A methionine, with its long, flexible and oily side chain, lies among isoleucines, leucines and serines on a largely helical face of the anti-sigma F factor antagonist from Eubacteriales. That face was the target site for the nanobody described here. Every structure was a prediction, and statements about binding rest on how those modelled interfaces scored, not on experiments.

Target sequence: MKIECKKINRTLLVKLYGEIDHHYTEDIRDKIDREFNKQGCNNIILDFEDVGFMDSSGIGMIIGRYKIAQEKGGKACAFGLKDNAKRIFDMSGLNKLIACFQTKEEAINSI

Starting nanobody: QVQLQESGGGLVQPGGSLRLSCAASGTIFSRSIMGWYRQAPGKERELVASILPNGFAIYAESVEGRFTISRDNVKNTLYLQMNSLKPEDTAMYYCRDLNTESWGQGTQVTVSS

Residues are numbered sequentially along each chain, without an antibody numbering scheme. Mutations always refer to the nanobody, and target residues are identified as such. Each candidate was made from, and compared with, the best design up to that point, called the parent sequence.

## Candidate 1: position 52

Alanine in place of Leu52, in CDR2, was predicted to be strongly deleterious. The leucine had rested against target Ile59 and Ile63, and without it no reliable complex emerged. A lone methyl group probably could not cover those two hydrophobic side chains.

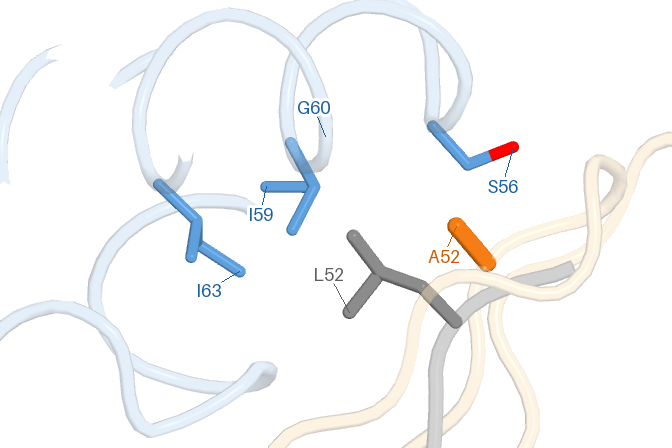
Alanine in place of Leu52 near target Ile59 and Ile63, with the old side chain gray, the new one orange and target residues blue. These views use one predicted model apiece and draw its polar contacts as dashes; some don't hold up in repeat predictions, and the text doesn't count them.

## Candidate 2: positions 56 and 57

With isoleucine in place of Phe56 and threonine in place of Ala57, the nanobody was expected to be a much weaker binder. Its placement became uncertain. The CDR2 phenylalanine had lain against target Ile63, Lys67 and Leu97, while Ala57 had no consistent partner. Losing the broad ring was the likelier cause, though the mutations were not separated.

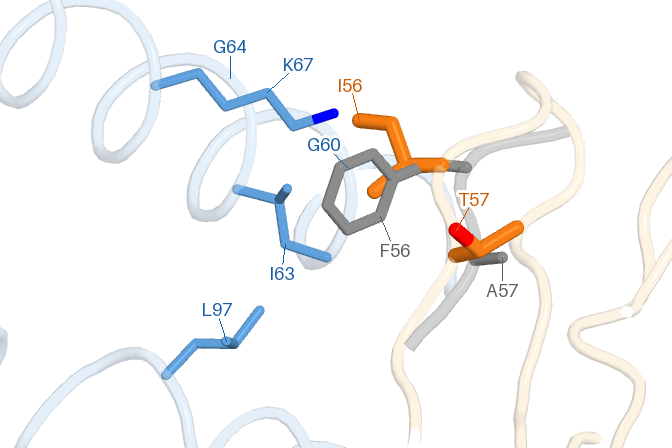
Isoleucine in place of Phe56 and threonine in place of Ala57, with target Ile63, Lys67 and Leu97.

## Candidate 3: position 52

Lysine in place of Leu52 gave what was expected to be a far weaker binder, with no dependable binding mode. Lysine has ample length, but its charged tip is costly to bury, and target Ile59 and Ile63 offered nothing to neutralize it.

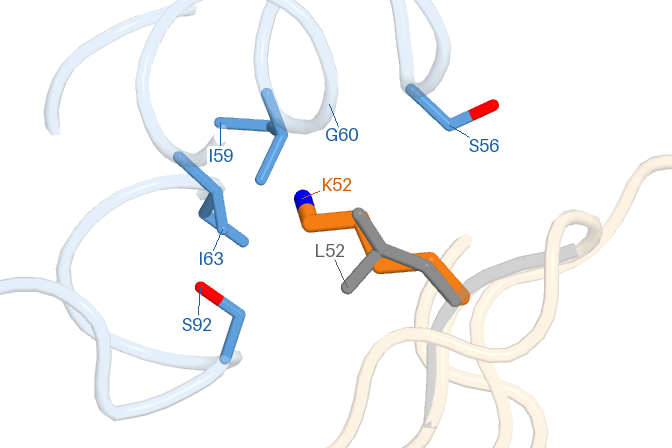
Lysine in place of Leu52, overlaid on the earlier design's pose, near target Ile59 and Ile63.

## Candidate 4: positions 31 and 98

Glycine in place of Arg31, together with valine in place of Leu98, was predicted to be highly deleterious. In CDR1, the arginine's backbone had hydrogen-bonded to target Ser56; in CDR3, the leucine had touched target Met91 and Ser92. A floppier loop or a shorter hydrophobic side chain could each explain why the model no longer settled on a complex.

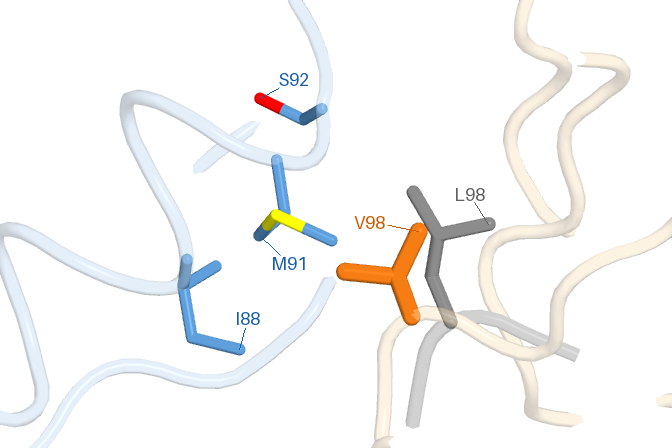
Valine in place of Leu98 beside target Ile88, Met91 and Ser92.

## Candidate 5: position 56

Aspartate in place of Phe56 was predicted to be deleterious. It formed a salt bridge with target Lys67 but gave up the ring's packing against that lysine and target Ile63 and Leu97. One ion pair apparently did not repay the loss of so much nonpolar contact.

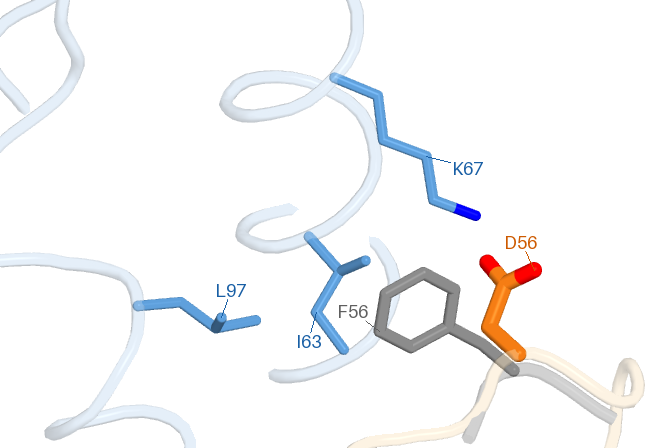
Aspartate in place of Phe56 with target Ile63, Lys67 and Leu97.

## Candidate 6: position 52

A nanobody with serine in place of Leu52 was expected to be a much weaker binder. No trustworthy pose was found. Like alanine, serine was probably too short to replace the leucine's contact with target Ile59 and Ile63.

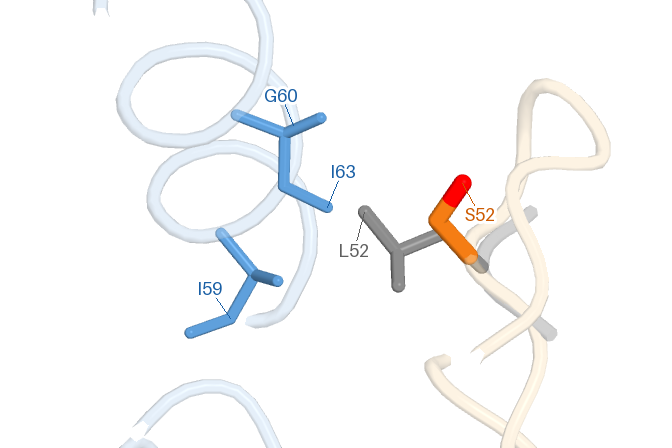
Serine in place of Leu52 near target Ile59, Gly60 and Ile63.

## Candidate 7: position 52

Phenylalanine in place of Leu52 was predicted to be beneficial. The ring kept the contacts with target Ile59 and Ile63 and also reached target Ser92 and Leu94, although the nanobody's Ile33 lost touch with target Ile59. The larger side chain seemed to fill this hydrophobic patch more completely. This candidate became the parent sequence.

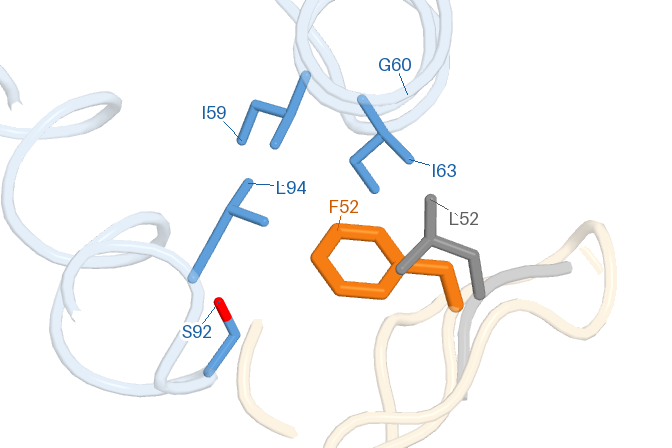
Phenylalanine in place of Leu52 among target Ile59, Ile63, Ser92 and Leu94.

## Candidate 8: positions 50 and 58

Asparagine in place of Ser50 and histidine in place of Ile58 were together predicted to be severely deleterious, and the complex could not be modelled with confidence. In CDR2, Ser50 had hydrogen-bonded to the backbone of target Ser92, and Ile58 had covered target Gly93, Leu94 and Leu97. Asparagine may have crowded a close fit, or histidine may have been too polar for the leucines.

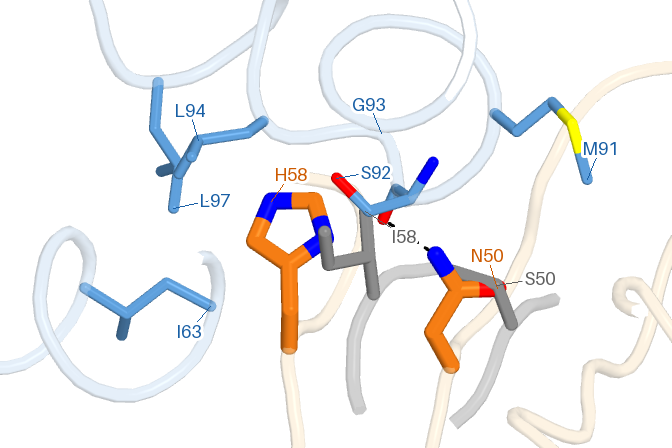
Asparagine in place of Ser50 and histidine in place of Ile58, with target Ser92, Gly93, Leu94 and Leu97.

## Candidate 9: positions 52 and 53

Leucine in place of Phe52, with aspartate in place of Pro53, was expected to make a far weaker binder. The leucine reached only target Ile59 and Ile63, the proline's glancing contact with target Ser56 vanished, and the nanobody's Phe56 slipped off target Leu97. Beyond the loss of the ring, removing a rigid proline may have changed the shape of CDR2.

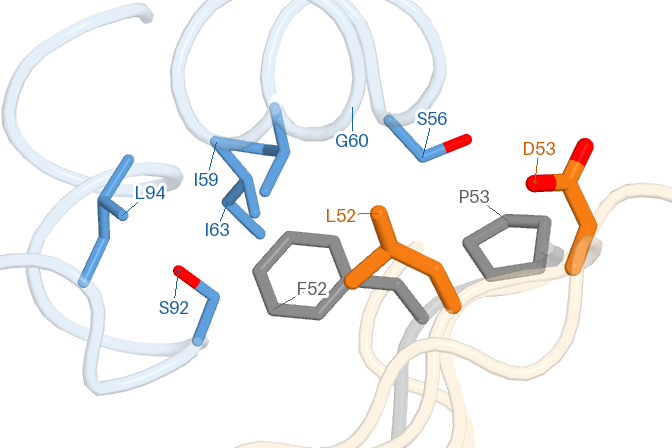
Leucine in place of Phe52 and aspartate in place of Pro53, with target Ser56, Ile59, Ile63 and Leu94.

## Candidate 10: positions 52 and 54

Pairing leucine in place of Phe52 with aspartate in place of Asn54 was predicted to be deleterious. Of the ring's four partners, leucine kept only target Ile63, though the nanobody's Ile33 regained target Ile59. Asn54 had made no lasting contact, and aspartate merely grazed target Lys67. Undoing the earlier gain at position 52 could have accounted for the result.

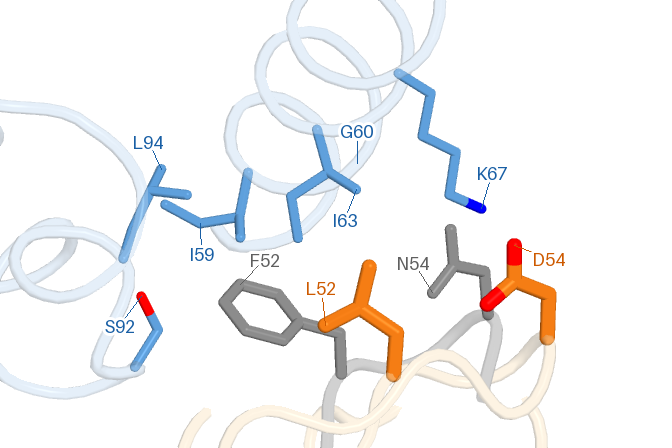
Leucine in place of Phe52 and aspartate in place of Asn54, with target Ile59, Ile63 and Lys67.

## Candidate 11: positions 52 and 96

Asparagine in place of Phe52, with valine in place of Arg96, was predicted to be roughly neutral. Asparagine only brushed target Ile59, Gly60 and Ile63, and in CDR3 the arginine's faint contact with target Met91 disappeared. Meanwhile, the nanobody's Ile33 met target Ile59 and its Trp103 met target Met91. Those gains may have compensated, but the contacts did not fully explain why so polar a replacement was tolerated. The parent sequence stayed.

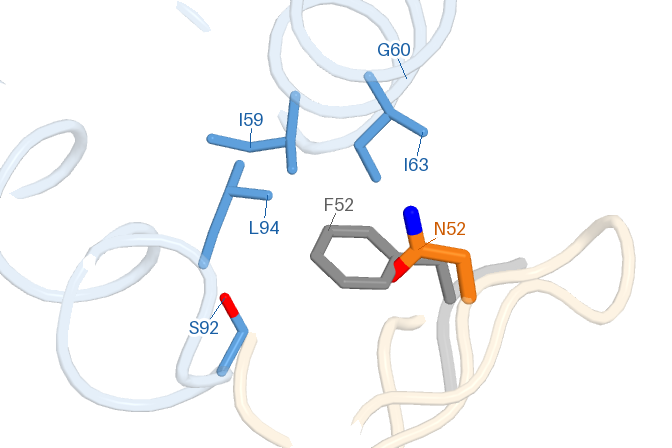
Asparagine in place of Phe52 near target Ile59, Gly60 and Ile63.

## Candidate 12: position 99

Aspartate in place of Asn99, in CDR3, left predicted binding about the same and was not kept. These similarly shaped side chains both hydrogen-bonded to target Ser56. The nanobody's Arg31 traded its backbone bond to that serine for contact with target His22, and Phe52 picked up target Gly60, with no evident net gain.

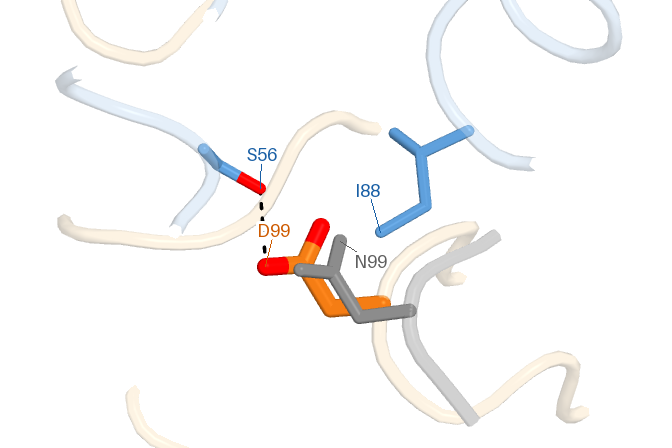
Aspartate in place of Asn99 with target Ser56 and Ile88.

## Candidate 13: position 33

Threonine in place of Ile33, in CDR1, was predicted to be neutral. Isoleucine had leaned on target Ser56, whereas threonine hydrogen-bonded to it and touched target Ile88. The nanobody's Leu47 also reached target Ser92, and the backbones of Leu98 and Asn99 bonded to target Arg87. Because new hydrogen bonds replace bonds to water, they may have added little. The mutation was not retained.

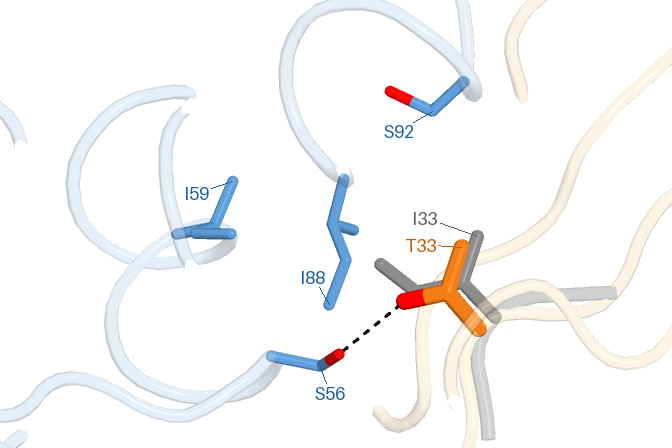
Threonine in place of Ile33 with target Ser56, Ile59 and Ile88.

## Candidate 14: positions 52 and 56

With leucine in place of both Phe52 and Phe56, the candidate was expected to be a much weaker binder. The two rings had flanked target Ile63, and without them there was no convincing pose. This sequence differed from the starting nanobody only at position 56, suggesting that leucine, though hydrophobic, could not do that ring's job.

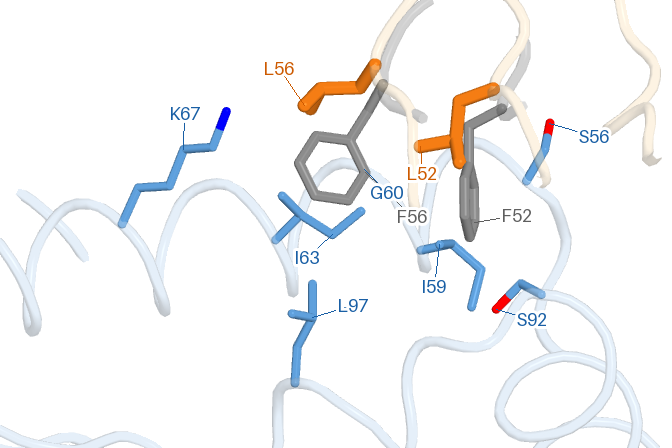
Leucine in place of Phe52 and Phe56, with target Ile59, Ile63, Lys67 and Leu97.

## Candidate 15: positions 33 and 58

Leucine in place of Ile33 plus aspartate in place of Ile58 was predicted to be strongly deleterious, leaving the docking unresolved. Ile33 had touched target Ser56, and Ile58 target Gly93, Leu94 and Leu97. A charge facing those leucines was the more obvious liability, but leucine's different branching at position 33 could also have mattered.

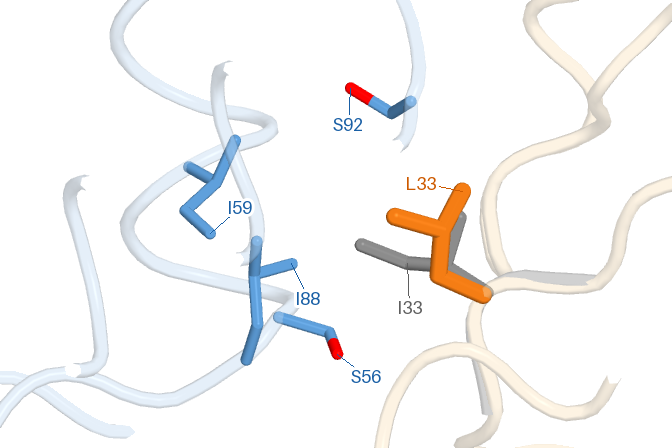
Leucine in place of Ile33, overlaid on the earlier design's pose, near target Ser56, Ile59 and Ile88.

## Candidate 16: positions 31 and 101

Serine in place of Arg31 and tryptophan in place of Glu101 made little difference to predicted binding. Serine preserved the backbone hydrogen bond to target Ser56. In CDR3, tryptophan gave up the glutamate's salt bridge with target Arg87, but still lay against target Arg87 and Met91, added target Ile88 and hydrogen-bonded to target Asn84. The nanobody's Tyr37 gained packing on target Met91, while Asn99 lost its bond to target Ser56. The exchanges seemed to cancel, and neither mutation was kept.

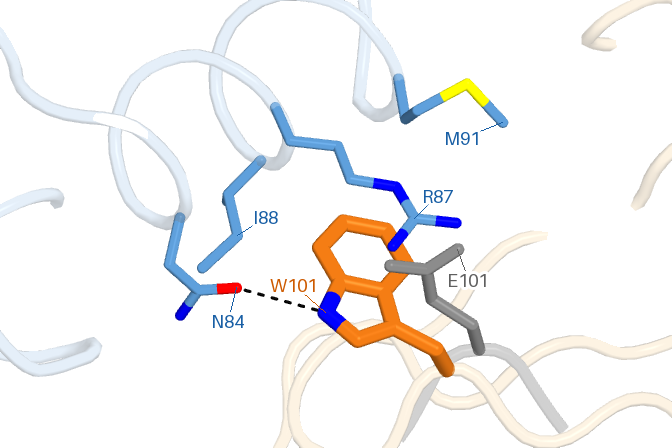
Tryptophan in place of Glu101 with target Asn84, Arg87, Ile88 and Met91.

## Candidate 17: positions 96 and 101

Leucine in place of Arg96, combined with glycine in place of Glu101, was expected to yield a stronger binder. Leucine sat against target Met91, which arginine had only skimmed, while glycine gave up the salt bridge and scarcely met target Arg87. The nanobody's Tyr37, Leu98 and Ile33 gained packing on target Met91, Ile88 and Ile59, respectively. A more hydrophobic setting for the methionine plausibly outweighed the lost ion pair, although neither mutation was tested alone. Both entered the parent sequence.

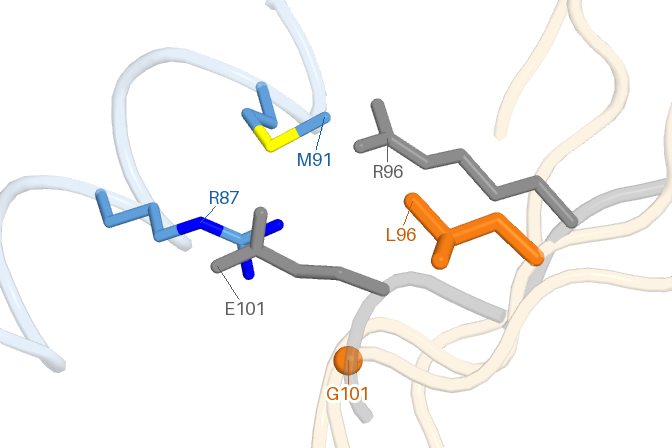
Leucine in place of Arg96 and glycine in place of Glu101, with target Arg87 and Met91.

## Candidate 18: positions 54 and 99

Aspartate in place of both Asn54 and Asn99 was predicted to be beneficial. Position 54 made no consistent contact before or after. Asp99 kept the hydrogen bond to target Ser56, added another to its backbone and nestled against it, despite the nearby negative charge of target Asp55. The nanobody's Ile33 took over from Arg31 in bonding to that serine through its backbone, and Phe52 reached target Gly60.

A closer grip on the serine may have helped, but Asp99 alone had been neutral in an earlier parent sequence, so the credit could not be assigned. Both mutations were carried forward.

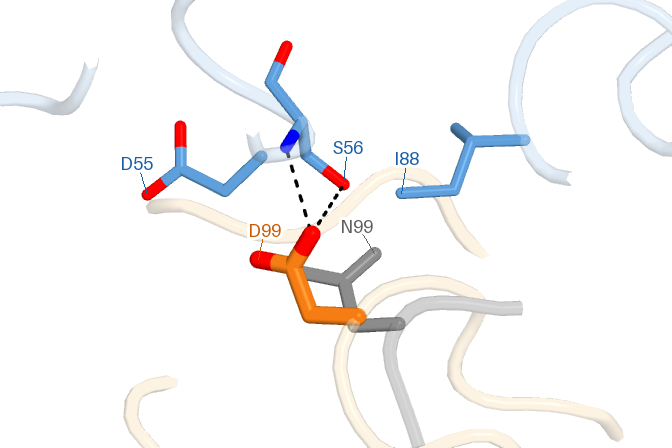
Aspartate in place of Asn99 with target Asp55, Ser56 and Ile88.

## Candidate 19: positions 31 and 101

Isoleucine in place of Arg31, with arginine in place of Gly101, was expected to produce a weaker binder. Isoleucine still touched target His22 but could not keep the arginine's hydrogen bond to it. Arg101 bonded to target Asn84 and pressed against target Arg87, bringing two positive charges together. Either the lost bond or the repulsion could have been responsible.

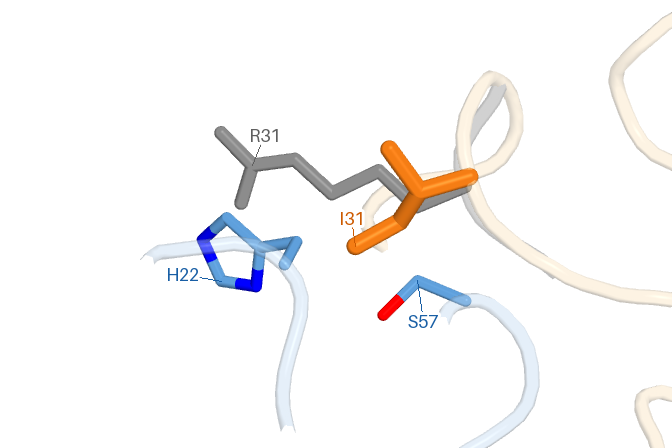
Isoleucine in place of Arg31 near target His22 and Ser57.

## What the predictions favored

Candidate 18 was the best overall, with a confidently modelled interface, and was expected to be a much stronger binder than the starting nanobody. It carried Phe52, Asp54, Leu96, Asp99 and Gly101.

Final sequence: QVQLQESGGGLVQPGGSLRLSCAASGTIFSRSIMGWYRQAPGKERELVASIFPDGFAIYAESVEGRFTISRDNVKNTLYLQMNSLKPEDTAMYYCLDLDTGSWGQGTQVTVSS

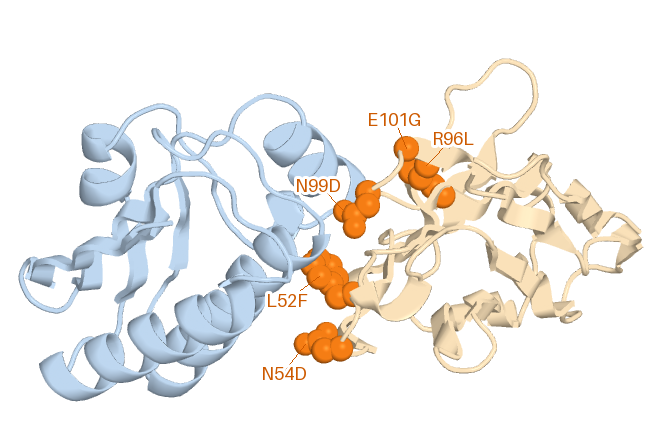
The final complex, with the target pale blue, the nanobody pale orange and side chains that differ from the start as orange spheres.

The predictions favored hydrophobic coverage of two areas. In CDR2, phenylalanines at 52 and 56 covered the helix bearing target Ile59, Ile63 and Lys67, while Ile58 lay over target Leu94 and Leu97. Around target Met91, the preferred arrangement gathered Leu96 and Leu98 with framework Tyr37 and Trp103.

Polar groups suited particular partners: Ser50 and Tyr37 for the backbone of target Ser92 and Met91, Asp99 and the Ile33 backbone for target Ser56, and Arg31 for target His22. The salt bridge to target Arg87 appeared dispensable, and one to target Lys67 did not replace a ring.

The models argued against alanine, serine or lysine at 52, although asparagine was tolerated alongside Val96, and against giving up the ring at 56. With less certainty, because the mutations came in pairs, they also disfavored replacing Pro53, shortening Leu98, placing polar or charged groups at 58, and putting a positive charge at 101 beside target Arg87.